# Shaping a minibinder for a winged helix-turn-helix regulator

The target is a winged helix-turn-helix transcriptional regulator from Alphaproteobacteria, or possibly one domain of it. Its binding site combines helices and loops, with both hydrophobic and charged side chains.

Target sequence: MIRSPASGSVLILSALAERPYRFGELRRDIGDISQRMLTQTLRDLQADGRIERTVFPITPPSVEYKLSLLGHRLLVPLSAMVDWAFAHFPEIDKARAEFRKAA

Starting binder, a helical chain of 79 residues: STAERLIRYGLEILKSEGLSPEERREITQFIAALFMRLVKRGEGSPELEREILSRMSEEDREVFREQAREIEEFWRRNQ

Structure prediction before any mutation:
């Protein structure tokens, strides 16, 4: 109970930084992770906007996980710095909106 | 490999002087996760580990080692 699922998150994000994965592929690549833990961690990352889940309309349906645009930018520190600044400084966000309108 | 390229990219970013302590920790933890996954796949090496650590400050090395221990514990608890 002391250890946070943060280790599961960083492992999943590091895998998805390489390429998209199907659930089974991800479980095998990470290793030593239960289906329940992987499912819950993927849900949490999706809710945080870091990953996307895509269902391909084939038979049977294929499901893939990949970094979202936000998740990808957070793994590139320069882009992450910009995104973080906009998220935490609403005044900058307002000025940016006005600039886009004038451009 | 793609993981190795990402590791080296992260190490180059750690040379930046504009990183906050939290950003440095985050990048270092990411590098550790990439390395630990390589090790688990049988693709890690002592040479790669030495290269990674040699390019880190001692503060970053401490973060790297802590994350590596946490990942090992995570795997142990989820077997």
């Amino acid at each position: 109970m002391i250890r946070s699922p943060a280790s599961g998150s960083v492992l999943i994000l590091s895998a998805l930084a390489e390429r998209p994965y199907r659930f089974g592929e991800l479980r095998r690549d990470i290793g030593d992770i239960s289906q329940r833990m992987l499912t819950q961690t993927l849900r949490d990352l999706q809710a945080d906007g870091r990953i996307e889940r895509t269902v391909f309309p084939i038979t049977p349906p294929s499901v893939e996980y990949k970094l979202s645009l936000l998740g990808h930018r957070l793994l590139v520190p320069l882009s992450a710095m910009v995104d973080w600044a906009f998220a935490h400084f609403p005044e900058i966000d307002k000025a940016r909106a006005e600039f886009r309108k004038a451009a | 490999s793609t993981a190795e390229r990402l590791i080296r990219y992260g190490l180059e970013i750690l040379k930046s002087e504009g990183l906050s302590p939290e950003e440095r920790r985050e990048i270092t933890q990411f590098i550790a996760a990439l390395f630990m996954r390589l090790v688990k796949r049988g693709e890690g090496s002592p040479e790669l580990e030495r290269e990674i650590l040699s390019r880190m400050s001692e503060e970053d090395r401490e973060v790297f080692r802590e994350q590596a221990r946490e990942i090992e514990e995570f795997w142990r608890r989820n077997q």

All structures and binding changes here are computed predictions, not laboratory observations. Each round makes substitutions in the baseline, the best binder so far, and is compared with it.

## The middle of binder helix 2

Q: Does predicted binding rise after G18L+E23W+A33M?

A: No, it falls sharply, and no reliable complex is modelled. In the baseline, loop residue Gly18 has no lasting contact, Glu23 grazes target Pro77, and Ala33 rests against target Val10 and Leu11. Methionine may crowd that spot, but all three side chains grow, so the cause is uncertain.

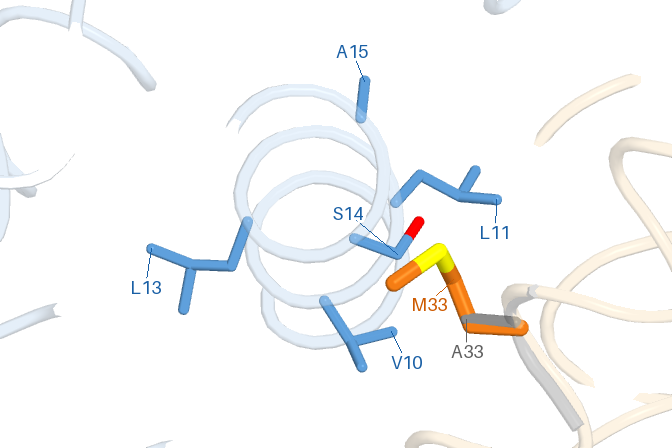
A33M is overlaid on the earlier pose near target Val10 and Leu11, with the old side chain gray, the new one orange and target residues blue. These views use one predicted model apiece and draw its polar contacts as dashes; the discussion ignores those that don't recur across predictions.

Q: Is G10Y+F30I expected to keep, gain or lose binding?

A: It is likely to gain, and becomes the baseline. In helix 1, Tyr10 reaches target Leu75, which glycine did not. Binder Ile30 keeps phenylalanine's contacts with target Ser14 and Leu75, and trades target Ala17 for Leu13. Elsewhere, binder Glu26 gains a salt bridge to target Arg50. The pair may fit this hydrophobic patch better, though neither can be credited alone.

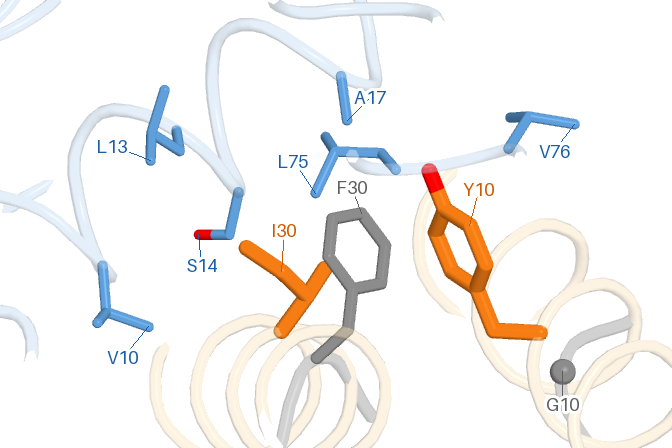
G10Y and F30I are shown with target Leu13, Ser14, Ala17 and Leu75.

Q: If R37K+I71V were built, would it beat the baseline?

A: Probably not; it is predicted to fall far short, with no dependable pose. Binder Arg37 hydrogen-bonds to target Ser14 and Tyr21 and forms salt bridges with Glu18 and Asp29. Lysine keeps the charge but lacks the branched group that can serve so many partners. Valine may also weaken the contact that Ile71, in helix 4, makes with target Leu11.

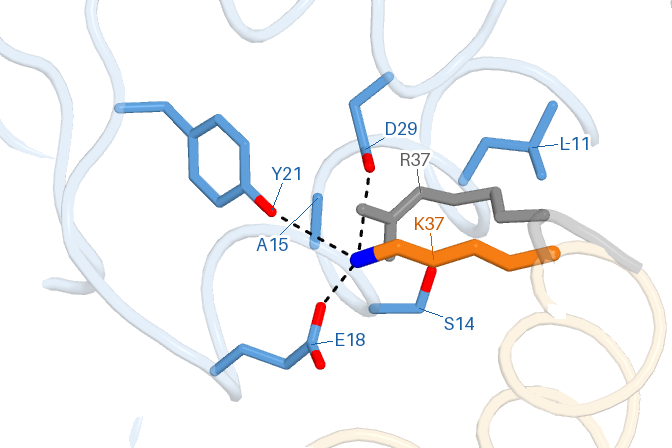
R37K is shown with target Ser14, Glu18, Tyr21 and Asp29.

## Around target Leu11

Q: Suppose A3F+I71S were present. Would the binder be poorer?

A: Yes, far poorer by prediction, with no convincing placement. In helix 1, Ala3 hydrogen-bonds to target Glu18 through its backbone, so a ring offers no obvious benefit. Small, polar serine probably cannot replace Ile71 against target Leu11.

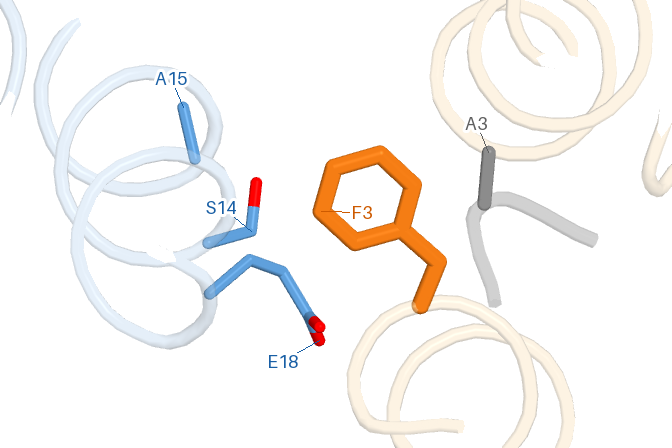
A3F is shown with target Ser14, Ala15 and Glu18.

Q: How would I30L+W75A change engagement with the target?

A: Modelled engagement weakens greatly, and the pose becomes uncertain. Binder Trp75, in helix 4, lies against target Leu11 and Asp32 and hydrogen-bonds to the backbone of target Ile30 and Gly31. Alanine has neither its surface nor its ring NH. That seems a bigger change than reshaping binder Ile30, although the two are not separated.

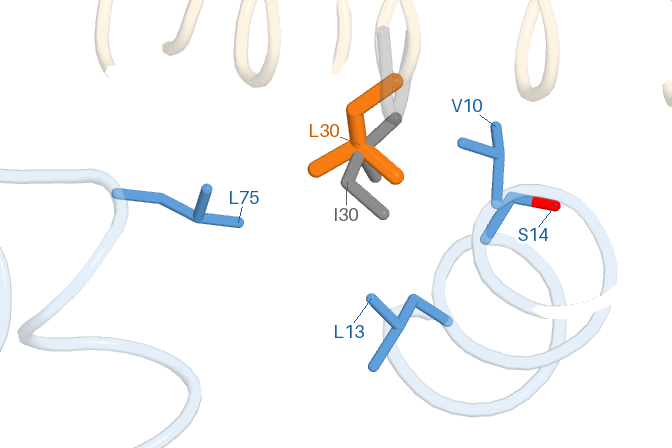
I30L is shown with target Leu13, Ser14 and Leu75.

Q: Is binding predicted to rise after Q29F+A33R?

A: No, it drops steeply, leaving no trustworthy complex. Binder Gln29 only brushes target Val10, while Ala33 sits against both Val10 and Leu11. Arginine may force bulk and charge into a tight hydrophobic space, and phenylalanine could add to the crowding.

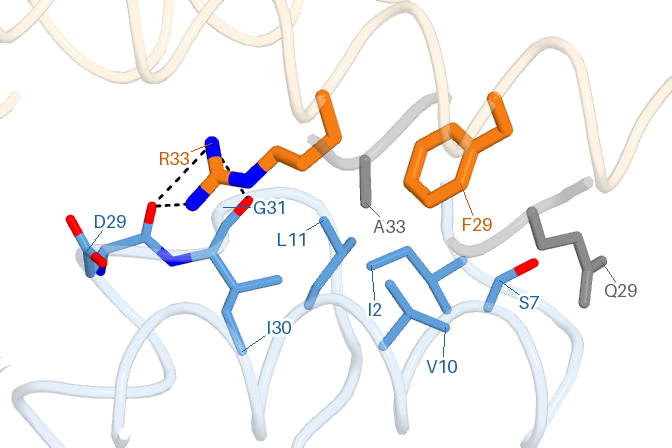
Q29F and A33R are shown with target Ser7, Val10 and Leu11.

## The rim of the interface

Q: Should we expect S16A to keep, gain or lose binding?

A: It is likely to lose binding. Ser16, in the loop after helix 1, touches target Ala80 and hydrogen-bonds to Asp83. Alanine keeps only the Ala80 contact. Other contacts shift too, but this lone substitution suggests that the hydroxyl matters.

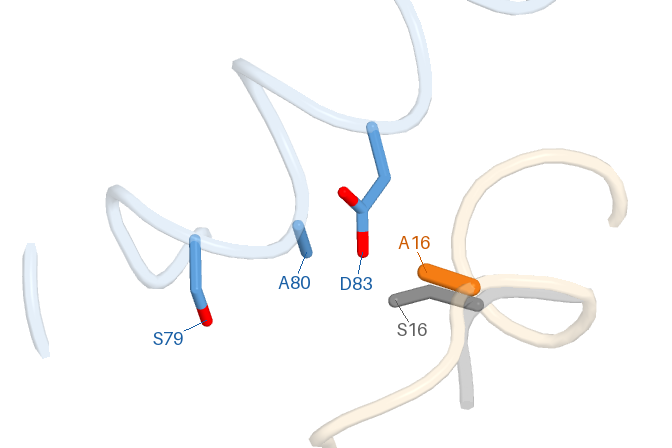
S16A is shown with target Ser79, Ala80 and Asp83.

Q: Would R25L+W75H outdo the baseline?

A: Probably not; its predicted binding is much weaker. Binder position 25 has no stable contact either way. His75 merely grazes target Ile30, giving up tryptophan's packing and backbone hydrogen bonds. The smaller, more polar ring is the likelier cause.

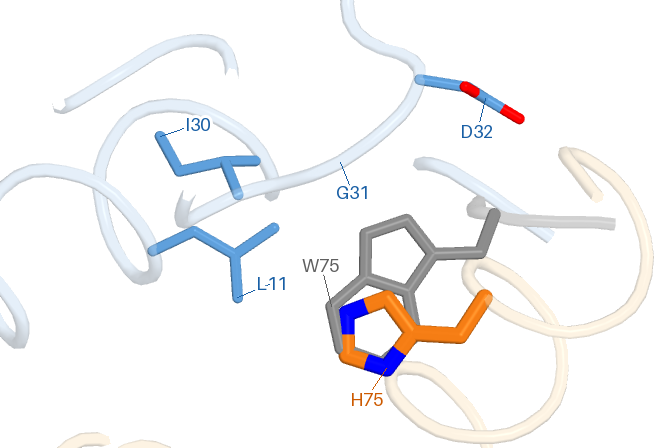
W75H is shown with target Leu11, Ile30, Gly31 and Asp32.

Q: With A3E+Y10K in place, would the binder be poorer?

A: Yes, poorer in the prediction. Binder Glu3 loses alanine's backbone hydrogen bond and brings a negative charge close to target Glu18. Lys10 exchanges tyrosine's packing against target Leu75 for a hydrogen bond to that residue's backbone. Repulsion, lost hydrophobic contact or both could be responsible.

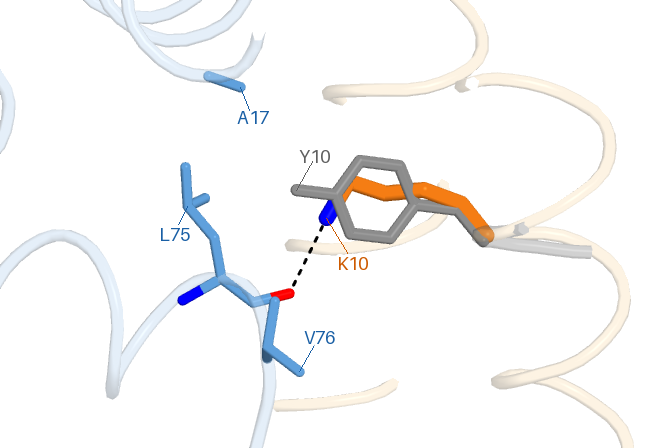
Y10K is shown with target Ala17, Leu75 and Val76.

Q: What would T2Y+E17P+Q67M do to engagement?

A: It strengthens modelled engagement, and all three carry forward. Tyr2 lies against target Glu18, as threonine did. In the loop, Pro17 settles against target Asp83, replacing a glancing contact from a like-charged glutamate. In helix 4, Met67 keeps glutamine's contact with target Val10 and adds Ser7. Fuller packing and less repulsion may outweigh the backbone hydrogen bonds lost at binder Ala3 and Glu70, but no single substitution is isolated.

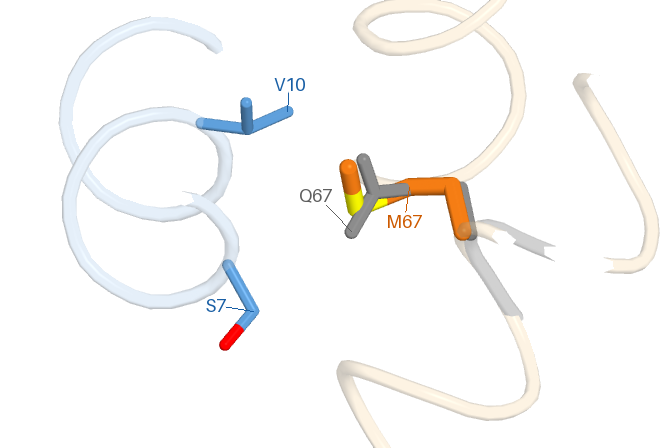
Q67M is shown with target Ser7 and Val10.

## The faces of binder helices 2 and 4

Q: Does computed binding rise after Y10I+E23M+W75N?

A: No, it falls a long way, and no clear pose emerges. In the baseline, Tyr10 contacts target Leu75, and Glu23 contacts target Pro77. Asparagine can donate hydrogen bonds but probably cannot match Trp75's reach or its coverage of target Leu11. The other two substitutions may contribute.

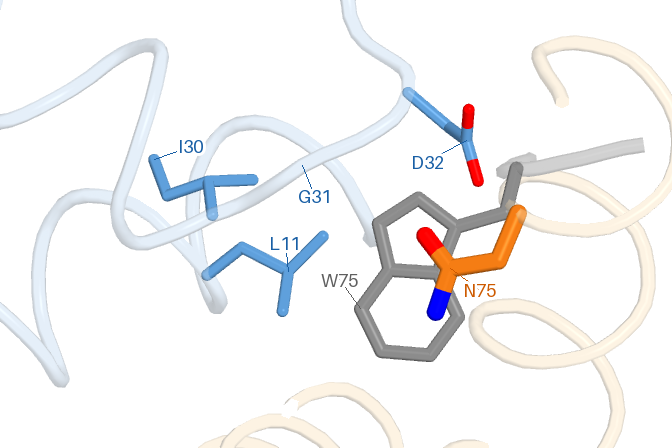
W75N is overlaid on the earlier pose beside target Leu11, Ile30, Gly31 and Asp32.

Q: Is R41N+E70L likely to keep, gain or lose binding?

A: It is expected to lose a great deal, with no credible complex. Binder Arg41 forms a salt bridge with target Asp29, which short, neutral asparagine cannot do. Glu70 hardly reaches target Ser7, so the lost charge pair is the more apparent explanation.

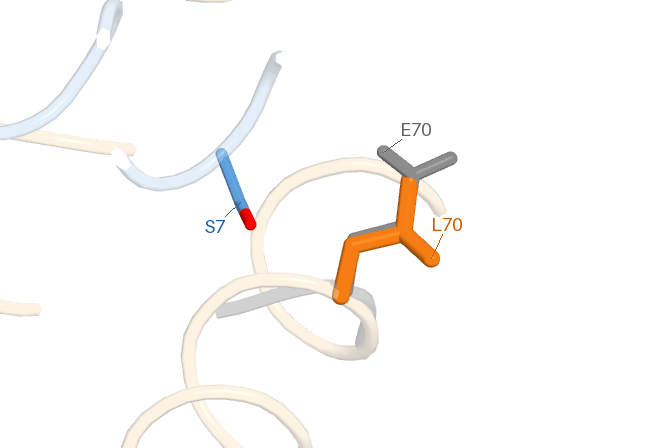
E70L is overlaid on the earlier pose near target Ser7.

Q: If A3K+L6W+R37L were made, would it beat the baseline?

A: Probably not; it is predicted to be far weaker and cannot be placed reliably. Leucine cannot supply Arg37's hydrogen bonds or its salt bridges to target Glu18 and Asp29. Tryptophan may also crowd target Ala17 and Glu18, where Leu6 sits. Any attraction between Lys3 and target Glu18 seems insufficient.

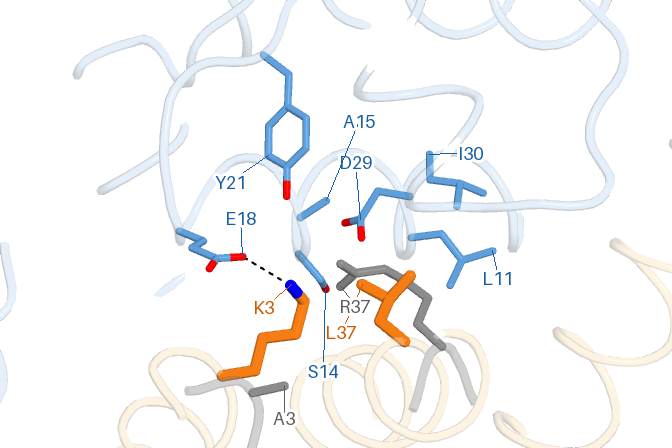
A3K and R37L are shown with target Ser14, Glu18, Tyr21 and Asp29.

Q: Suppose A33G were present. Would the binder be poorer?

A: No, it is predicted to be better, and becomes the baseline. Gly33 only skims target Val10, Leu11 and Ser14, while binder Ile71 gains contact with target Ser7. The contacts alone do not explain the gain. Removing the methyl may let helix 2 settle more comfortably, which fits the poor results of variants carrying methionine or arginine here.

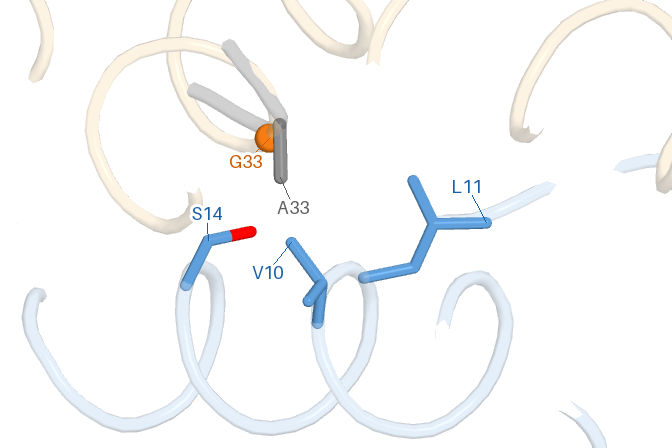
A33G is shown with target Val10, Leu11 and Ser14.

Q: How would R41M alter engagement?

A: Predicted engagement weakens drastically, with no secure pose. Methionine is long and flexible but cannot form a salt bridge with target Asp29. This single substitution, together with the earlier asparagine variant, suggests that position 41 needs its positive charge.

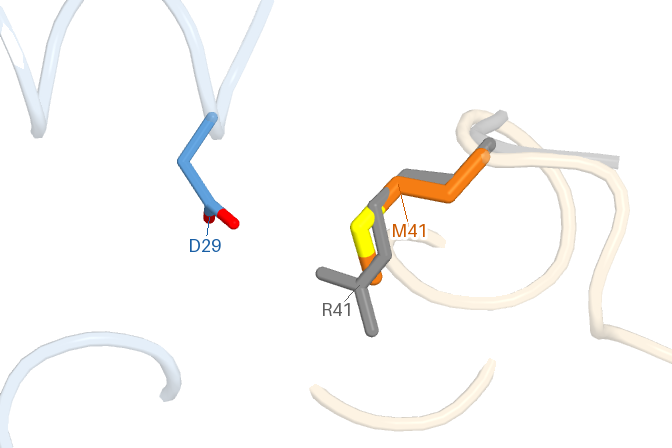
R41M is overlaid on the earlier pose beside target Asp29.

Q: Does modelled binding rise after L19I+E26A+W75F?

A: No, it falls heavily. Binder Ile19 preserves leucine's contact with target Pro77, but Ala26 gives up the salt bridge to target Arg50. Phe75 still lies against target Leu11 and Asp32, yet has no NH to offer the target backbone. Binder Ser16 also loses its hydrogen bond to target Asp83. Packing apparently cannot make up for these combined polar losses.

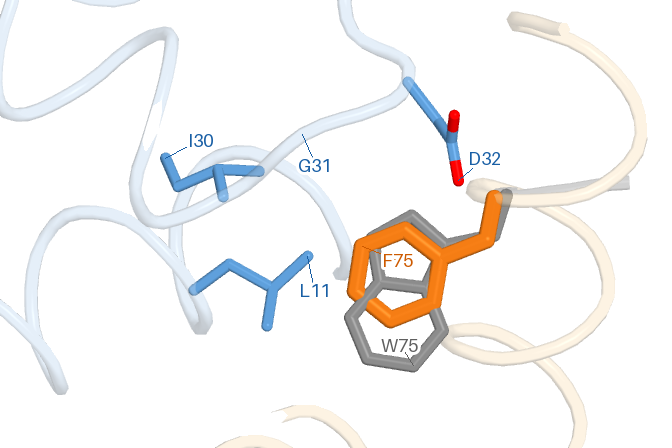
W75F is shown with target Leu11, Ile30, Gly31 and Asp32.

Q: Is I27Q+M67Q+Q79D expected to keep, gain or lose binding?

A: It is likely to lose much of it, and the model finds no firm pose. Polar glutamines replace Ile27, against target Pro77, and Met67, against target Ser7 and Val10. Asp79 would put a negative charge where Gln79 meets target Asp32. An earlier baseline tolerates Gln67, so that reversal alone is an unlikely explanation.

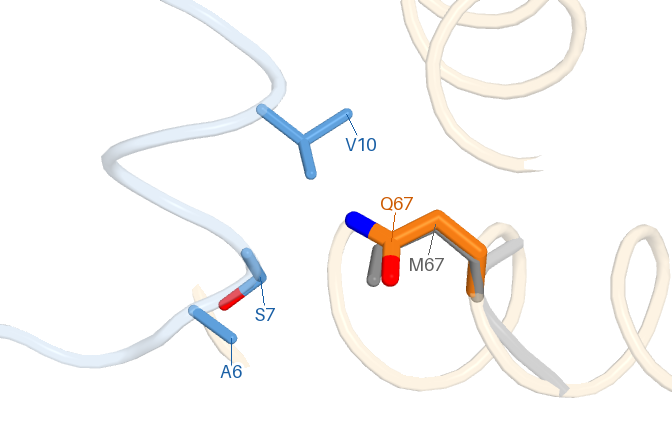
M67Q is overlaid on the earlier pose near target Ala6, Ser7 and Val10.

## What the target wants

The best design carries T2Y+G10Y+E17P+F30I+A33G+Q67M. Its modelled interface is confident, and it is predicted to bind far better than the starting binder.

Final sequence: SYAERLIRYYLEILKSPGLSPEERREITQIIAGLFMRLVKRGEGSPELEREILSRMSEEDREVFREMAREIEEFWRRNQ

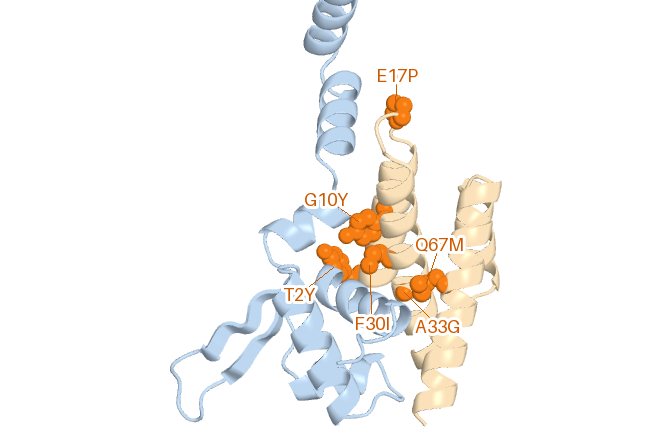
The final complex shows the target in pale blue, the binder in pale orange and the substituted side chains as orange spheres.

The predictions favor arginines at binder positions 37 and 41, facing target Glu18 and Asp29, and a tryptophan at 75 that both covers target Leu11 and hydrogen-bonds to the neighboring loop. They also favor a hydroxyl at 16 for target Asp83 and minimal bulk at 33. Single substitutions support positions 16, 33 and 41, while the rest is inferred from combined changes and contacts.

The favored packing comes from binder Tyr10 and Ile30 near target Leu75, Ile27 against target Pro77, and Met67, Ile71 and Phe74 along target Ser7 to Leu11. Binder Glu26 adds a salt bridge to target Arg50.

The predictions argue against replacing either arginine, shrinking Trp75, crowding position 33, or placing acidic side chains beside target Glu18, Asp32 or Asp83.